Scientist: The target is an MbcA/ParS/Xre antitoxin family protein from Thalassobaculum sp.: MIAPKPATDDDRARVVTTAVLKAAEALNIGKSALGRILGLSPASVTRLGAGGQLRPGSKSYELALLLLRLYRSLDSIMGGDRALAREWMAAENRALGGRPVDRIASIVGLTEATAHVDAFRARV

The starting nanobody, numbered sequentially along its chain: QVQLVESGGGLVQAGGSLRLSCAASGAEISDYVITWFRQAPGKEREFVAAVINSESDPTYLPSVKGRFTISRDNAKNTVYLQMSSLKPEDTAVYYCGGLDFGSGSSSEFKEYWGQGTQVTVSS

This is the structural model for those sequences.
């Protein structure tokens, strides 16, 4: 077996950036909300949509990883049903103390939402 | 342990088609963001396509959008890259990659790459 070649930081940045933009679209998270979630200025969010990249090692990159984990777990629970995932994001959630879409705009809320959904997914 | 093996590369004339396969073992590909990258001689490795799950729209490099289709078959634990309308500039080694963002803490990035399959497009 020939050892696989390691990915570069540029490879990771492109995949994570691409994935988080797709996750935001799938969850109906607008650019303003995505900026608040990732800790990015409006200009930076615009650049991501225009081919820019999240920098590995940055806080925004780590927040993107958490959002991706949330999306993956939620998508799995909802069987890939985009409408159900969007309804979950918008509905009042007693365990999270608010609507997930509002709660994940803070680091505490994003961490709690990710852990909450991930716990349900881990039951597979 | 996780292994990814690419196949389906070869020599094809411009305008032709190829289907690349990426077979996974040691893990379920449903747990990964699956990507294809390529590297032409003397050039940096370039993103080609990614899919997050079987239900989401894939993302493509603009120059291949409309010509390449990425898909996955979770039952066969395999990812495909269907390439059509091939051009000489598509000549490269194509790599399949699996990136796991959620198996544990965010600081434990797991990535797996195949060794690549050569695609050569003659004019």
């Amino acid at each position: 077996m020939i050892a696989p070649k390691p990915a570069t930081d540029d490879d990771r940045a492109r995949v994570v950036t691409t994935a988080v933009l797709k996750a935001a679209e799938a969850l109906n998270i607008g650019k303003s909300a995505l900026g608040r979630i990732l800790g990015l200025s409006p200009a930076s969010v615009t650049r991501l949509g225009a081919g820019g990249q999240l920098r590995p090692g940055s806080k925004s990159y780590e927040l993107a990883l958490l959002l991706l984990r949330l999306y993956r777990s939620l998508d799995s629970i909802m069987g890939g049903d985009r409408a159900l995932a969007r309804e979950w994001m918008a509905a009042e959630n007693r365990a999270l103390g608010g609507r997930p879409v509002d709660r994940i705009a803070s680091i505490v809320g994003l961490t709690e939402a990710t852990a909450h959904v991930d716990a349900f997914r881990a039951r597979v | 342990q996780v292994q990814l093996v690419e196949s389906g590369g070869g020599l094809v004339q411009a305008g032709g088609s190829l289907r690349l396969s990426c077979a996974a073992s040691g893990a379920e590909i449903s747990d990964y963001v699956i990507t294809w990258f390529r590297q032409a001689p003397g050039k940096e490795r370039e993103f080609v396509a990614a899919v997050i799950n079987s239900e989401s729209d894939p993302t493509y490099l603009p120059s291949v959008k409309g010509r390449f289709t990425i898909s996955r078959d979770n039952a066969k634990n395999t990812v495909y890259l269907q390439m059509s309308s091939l051009k000489p500039e598509d000549t490269a080694v194509y790599y399949c990659g699996g990136l796991d963002f959620g198996s544990g803490s965010s600081s434990e990035f797991k990535e797996y790459w195949g060794q690549g399959t050569q695609v050569t497009v003659s004019s």

All structures and binding effects here are computed, not measured.

Does G102S in CDR3 make a stronger or weaker binder?

Colleague: A stronger one, as predicted, so it becomes the working design. Gly102's backbone hydrogen bond to target Arg72 goes, as does Asp100's salt bridge there. However, binder Ser103 and Ser106 gain backbone bonds to target Arg69 and Glu62, suggesting the loop settles differently.

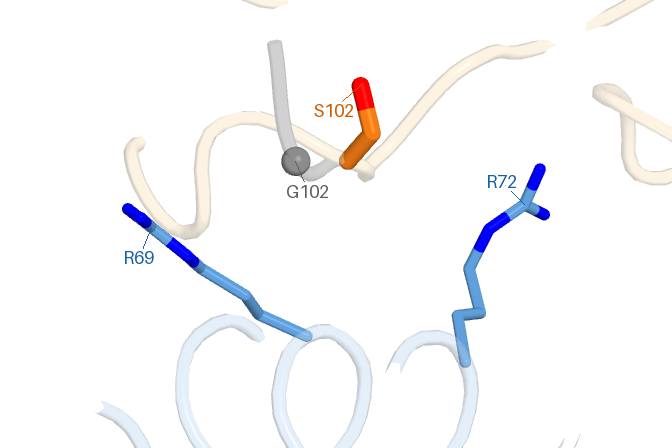
G102S near target Arg69 and Arg72, with the old side chain gray, the new orange and target residues blue. Here and below, any dashes link polar atoms that lie close in one sampled model; the discussion ignores those that don't recur across predictions.

Scientist: Do Y32H in CDR1 and S105E in CDR3 damage binding?

Colleague: No, predicted binding is stable, and the working design stays. Both positions only graze the target before and after. Binder Ser106 loses its hydrogen bonds to target Glu62, apparently at little cost.

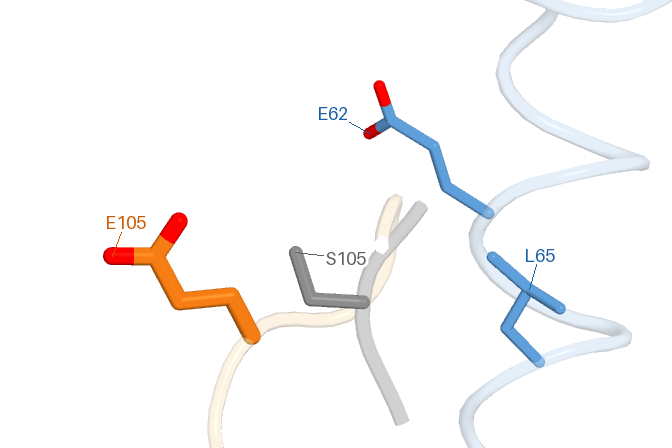
S105E with target Glu62 and Leu65.

Scientist: Should we expect E111T in CDR3 to help?

Colleague: No, expect a steep decline. Glu111 forms a salt bridge with target Arg12, and the variant has no reliable modelled placement. Short, branched threonine may not reach across this gap.

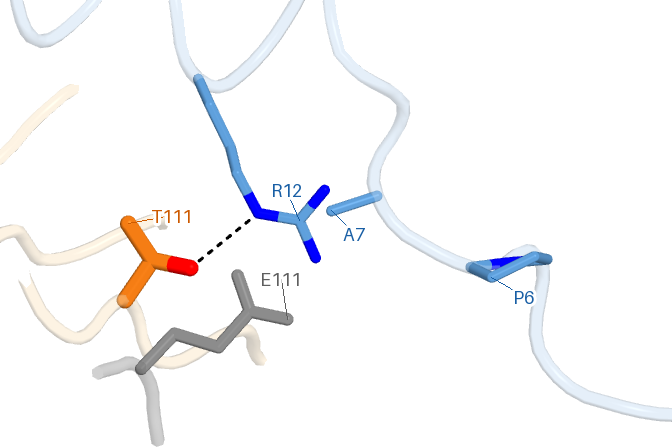
E111T with target Pro6, Ala7 and Arg12.

Scientist: Is P58T in CDR2, with F101L and S106V in CDR3, an improvement?

Colleague: Yes, a large predicted one, and all three are kept. Thr58 gains a backbone hydrogen bond to target Lys22. Leu101 retains target Leu68 but gives up phenylalanine's contacts with Val15, Val16 and Leu65. Val106 trades hydrogen bonds to target Glu62 for contact with Leu66, a natural nonpolar pairing. No single mutation can take the credit.

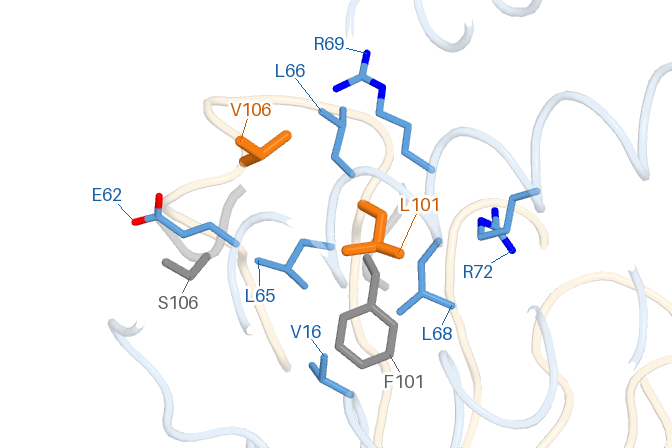
F101L and S106V with target Val16, Glu62, Leu65, Leu66, Leu68, Arg69 and Arg72.

Scientist: Are S30I, S54G and G104K, one in each CDR, worth pursuing?

Colleague: Yes, predicted binding improves, and they join the working design. Positions 30 and 54 lose hydrogen bonds to target Arg72 and Asp75 respectively, while Lys104 only brushes Arg69. The benefit may be indirect: binder Asp31 gains salt bridges to target Arg72 and Arg121.

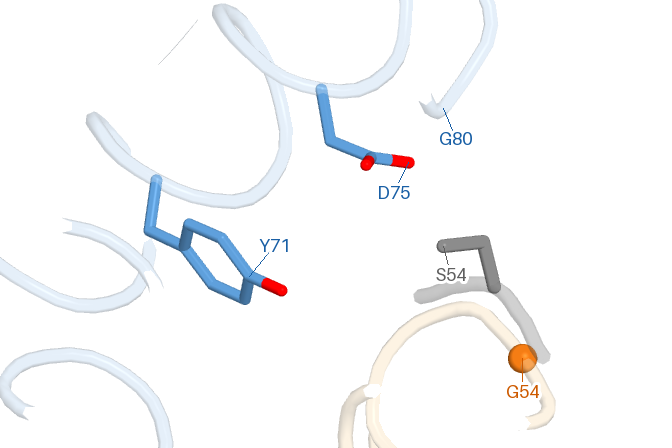
S54G with target Tyr71, Asp75 and Gly80.

Scientist: With I52L and E55S in CDR2, is binding tighter or looser?

Colleague: Much looser in the prediction, so both are dropped. Leu52 keeps target Lys22, Ala23 and Tyr71 but loses Ala19. Ser55 hydrogen-bonds to target Tyr71, where glutamate had no lasting contact. Either mutation could be responsible.

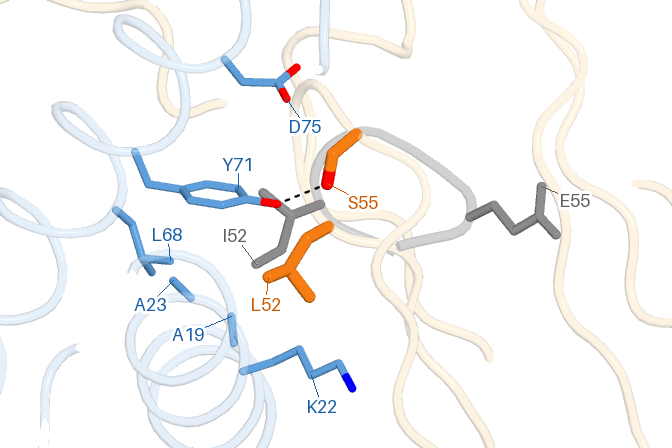
I52L and E55S with target Ala19, Lys22, Ala23, Leu68, Tyr71 and Asp75.

Scientist: Is the N53P variant, also in CDR2, stronger or weaker?

Colleague: It is predicted to be far weaker. Asn53's hydrogen bond to target Asp75 gives way to a backbone bond to Tyr71 and contact with Arg72. Proline restricts the backbone, which may strain this version of the loop.

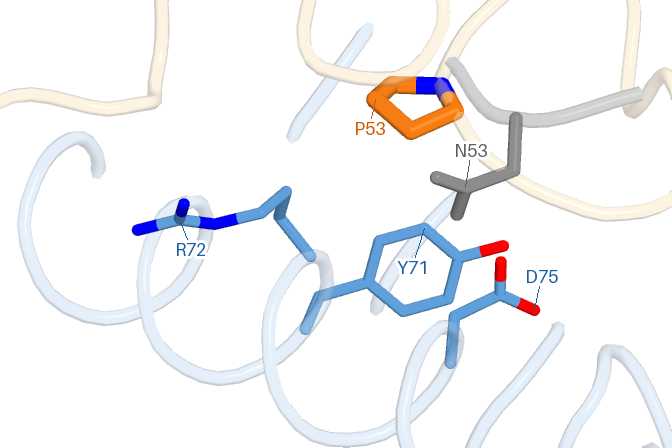
N53P with target Tyr71, Arg72 and Asp75.

Scientist: Does D57S in CDR2 harm binding?

Colleague: It does; predicted binding suffers badly. Asp57 lies against target Lys22 and Tyr71 and hydrogen-bonds to the tyrosine. Serine keeps only a Tyr71 contact, probably lacking the reach and charge that suit this spot beside a lysine.

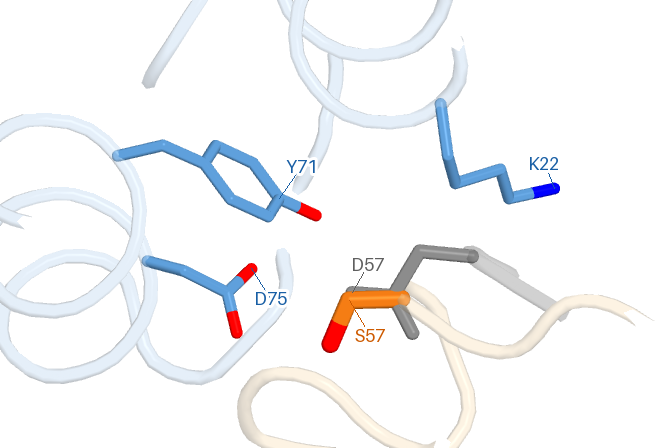
D57S with target Lys22, Tyr71 and Asp75.

Scientist: Would T59H, further along CDR2, improve the binder?

Colleague: No, expect a large decline. Histidine still touches target Thr18, but binder Phe47, Ile52 and Asp57 lose contact with target Thr18, Ala23 and Lys22 respectively. The bulkier ring may displace its neighbours.

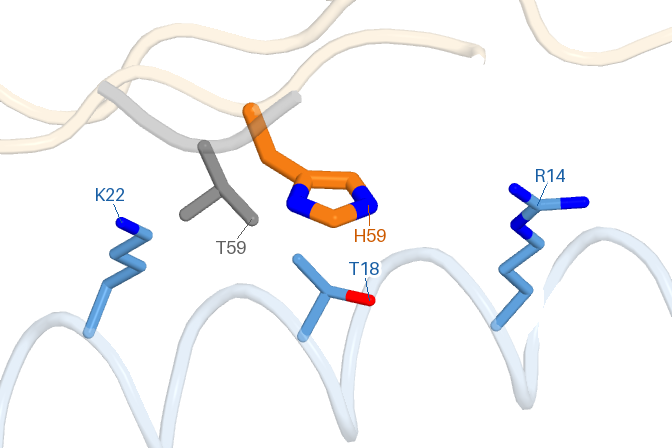
T59H with target Arg14, Thr18 and Lys22.

Scientist: Do I52L and N53P together improve on the working design?

Colleague: Yes, the prediction is an improvement, and both are kept. Leu52 holds all of isoleucine's target partners: Ala19, Lys22, Ala23 and Tyr71. Pro53 leaves target Asp75 to rest against Tyr71, which also gains a backbone bond from binder Gly54. Since N53P alone fares badly, proline seems to need leucine beside it, perhaps because leucine branches farther from the backbone.

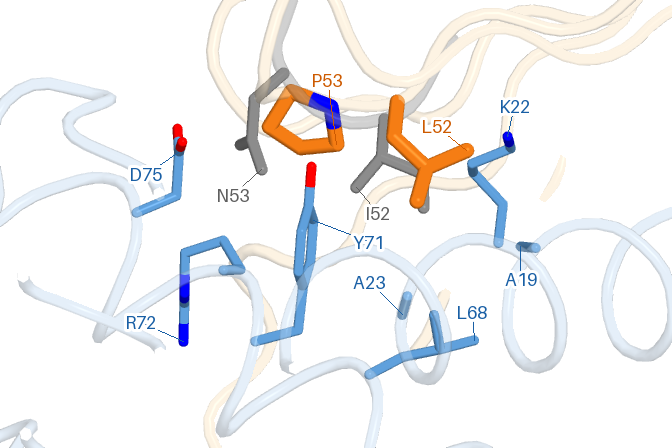
I52L and N53P with target Ala19, Lys22, Ala23, Leu68, Tyr71, Arg72 and Asp75.

Scientist: Is P53I with D57I worth pursuing?

Colleague: No, predicted binding is far worse, with no dependable docking. Both original residues touch target Tyr71, and Asp57 now also forms a salt bridge with target Arg82. Isoleucine cannot supply that charge, though losing proline may matter too.

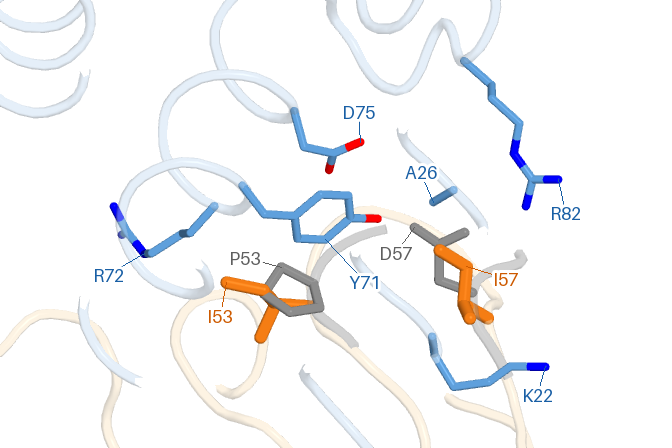
P53I and D57I with target Lys22, Ala26, Tyr71, Arg72, Asp75 and Arg82.

Scientist: Does combining D31Y in CDR1 with P53A and T58R tighten or loosen binding?

Colleague: It loosens it greatly in the prediction, leaving the placement uncertain. Tyrosine cannot make Asp31's salt bridges to target Arg72 and Arg121, alanine offers target Tyr71 less surface, and Arg58 puts positive charge near target Lys22. Any of these could contribute.

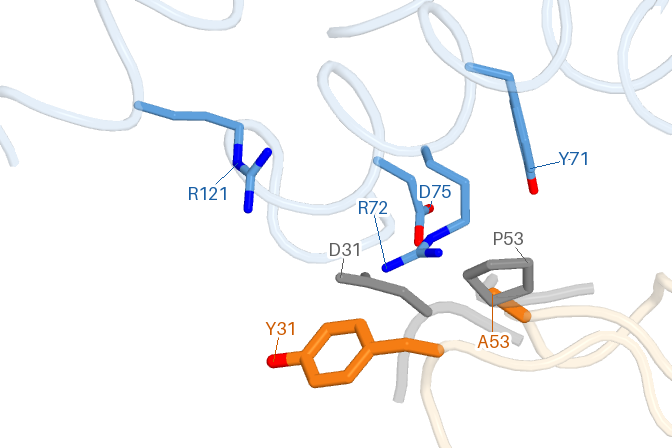
D31Y and P53A with target Tyr71, Arg72, Asp75 and Arg121.

Scientist: Do S103D and E111M in CDR3 give a stronger binder or a weaker one?

Colleague: Neither; predicted binding is equivalent, so the working design stays. Position 103 keeps its backbone bond to target Arg69. Met111 trades the salt bridge with target Arg12 for contact with Val15. That bridge therefore looks dispensable here, and length may be what threonine lacks, although Asp103 could be compensating.

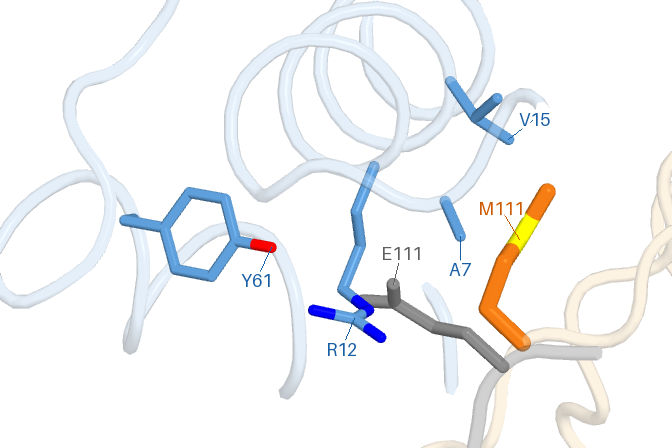
E111M with target Ala7, Arg12, Val15 and Tyr61.

Scientist: Does L101V in CDR3 damage binding?

Colleague: It does; predicted binding suffers. Valine still touches target Arg72 but loses the backbone bond to it and the contact with Leu68. It is probably too short for that nonpolar patch.

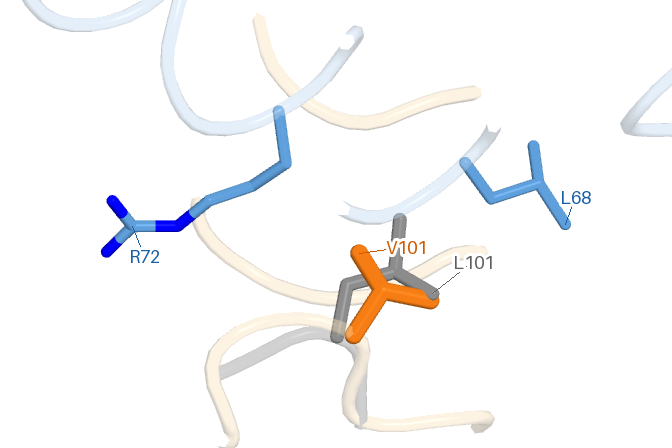
L101V with target Leu68 and Arg72.

Scientist: Should we expect a gain from D31W, P53E and F109L?

Colleague: No, expect a severe decline, with no trustworthy modelled complex. The mutations remove the charge facing target Arg72 and Arg121, the proline against Tyr71, and CDR3's aromatic ring against Leu65. Their effects cannot be separated.

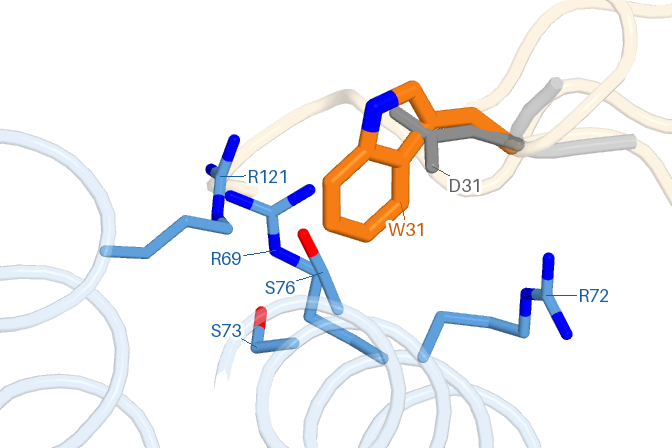
D31W with target Arg69, Arg72, Ser73, Ser76 and Arg121.

Scientist: Is L52I, with L99M and F109Y in CDR3, an improvement?

Colleague: No, it is a big predicted setback. Positions 52 and 109 keep their partners, and residue 99 shifts from target Val15 to Val16. Binder Gly54 and Asp57 lose hydrogen bonds to target Tyr71. Isoleucine again sits beside Pro53, a pairing that fares poorly earlier, but the CDR3 mutations may share the blame.

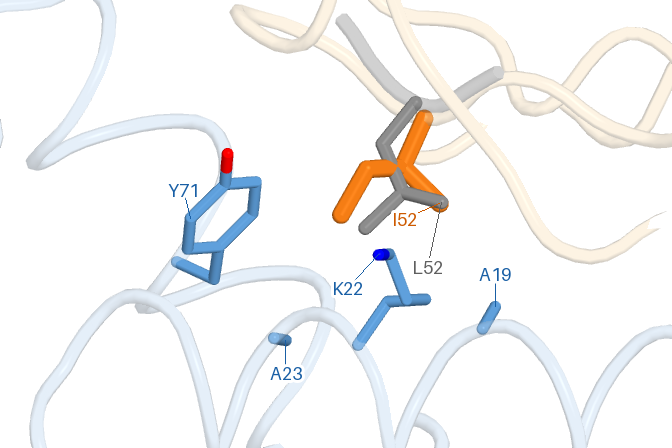
L52I with target Ala19, Lys22, Ala23 and Tyr71.

Scientist: Are D31N and V33L in CDR1 worth pursuing?

Colleague: No, predicted binding is much worse. Asn31 hydrogen-bonds to target Arg72 but forfeits both salt bridges. Leu33 keeps target Ala19 and adds Val15, which binder Leu99 loses. Lost charge and crowding are both plausible causes.

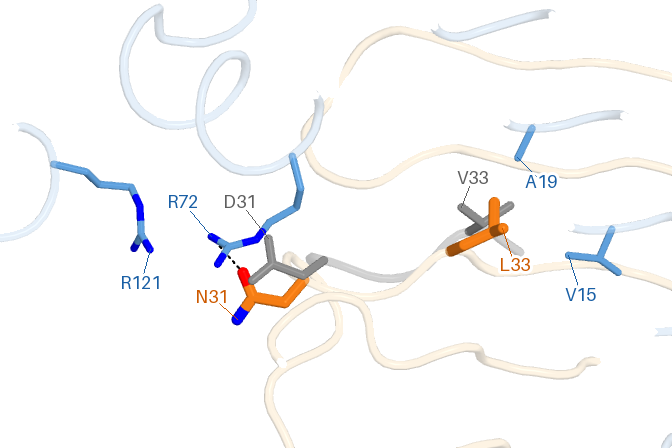
D31N and V33L with target Val15, Ala19, Arg72 and Arg121.

Scientist: Which design is best overall?

Colleague: The working design from the step pairing I52L with N53P, which also carries S30I, S54G, P58T, F101L, G102S, G104K and S106V. Its interface is confidently modelled, and its predicted binding far exceeds the start's: QVQLVESGGGLVQAGGSLRLSCAASGAEIIDYVITWFRQAPGKEREFVAAVLPGESDTTYLPSVKGRFTISRDNAKNTVYLQMSSLKPEDTAVYYCGGLDLSSKSVSEFKEYWGQGTQVTVSS

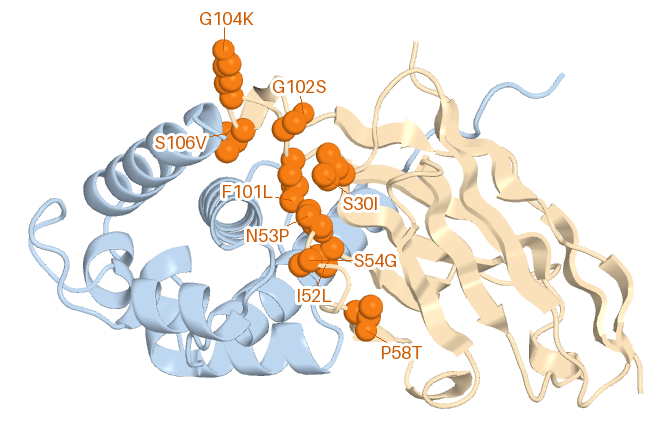
The final complex, with the target pale blue, the binder pale orange and side chains differing from the start as orange spheres.

Scientist: What does this target want from a binder?

Colleague: The predictions favor nonpolar coverage of its helices, with acids facing its arginines. Binder Leu52 and Pro53 work as a pair, covering target Ala19, Lys22, Ala23 and Tyr71. Binder Leu101, Val106 and Phe109 cover target Leu68, Leu66 and Leu65, while framework Phe37, Phe47 and Trp113 meet the stretch around target Val15. Binder Asp57 suits target Lys22, Tyr71 and Arg82. Binder Asp31 suits target Arg72 and Arg121, though it is never mutated alone. Position 111 seems to need a long side chain more than a charge.

The predictions disfavor removing either aspartate, shortening residue 101 to valine, putting histidine at 59 or threonine at 111, and placing isoleucine beside Pro53.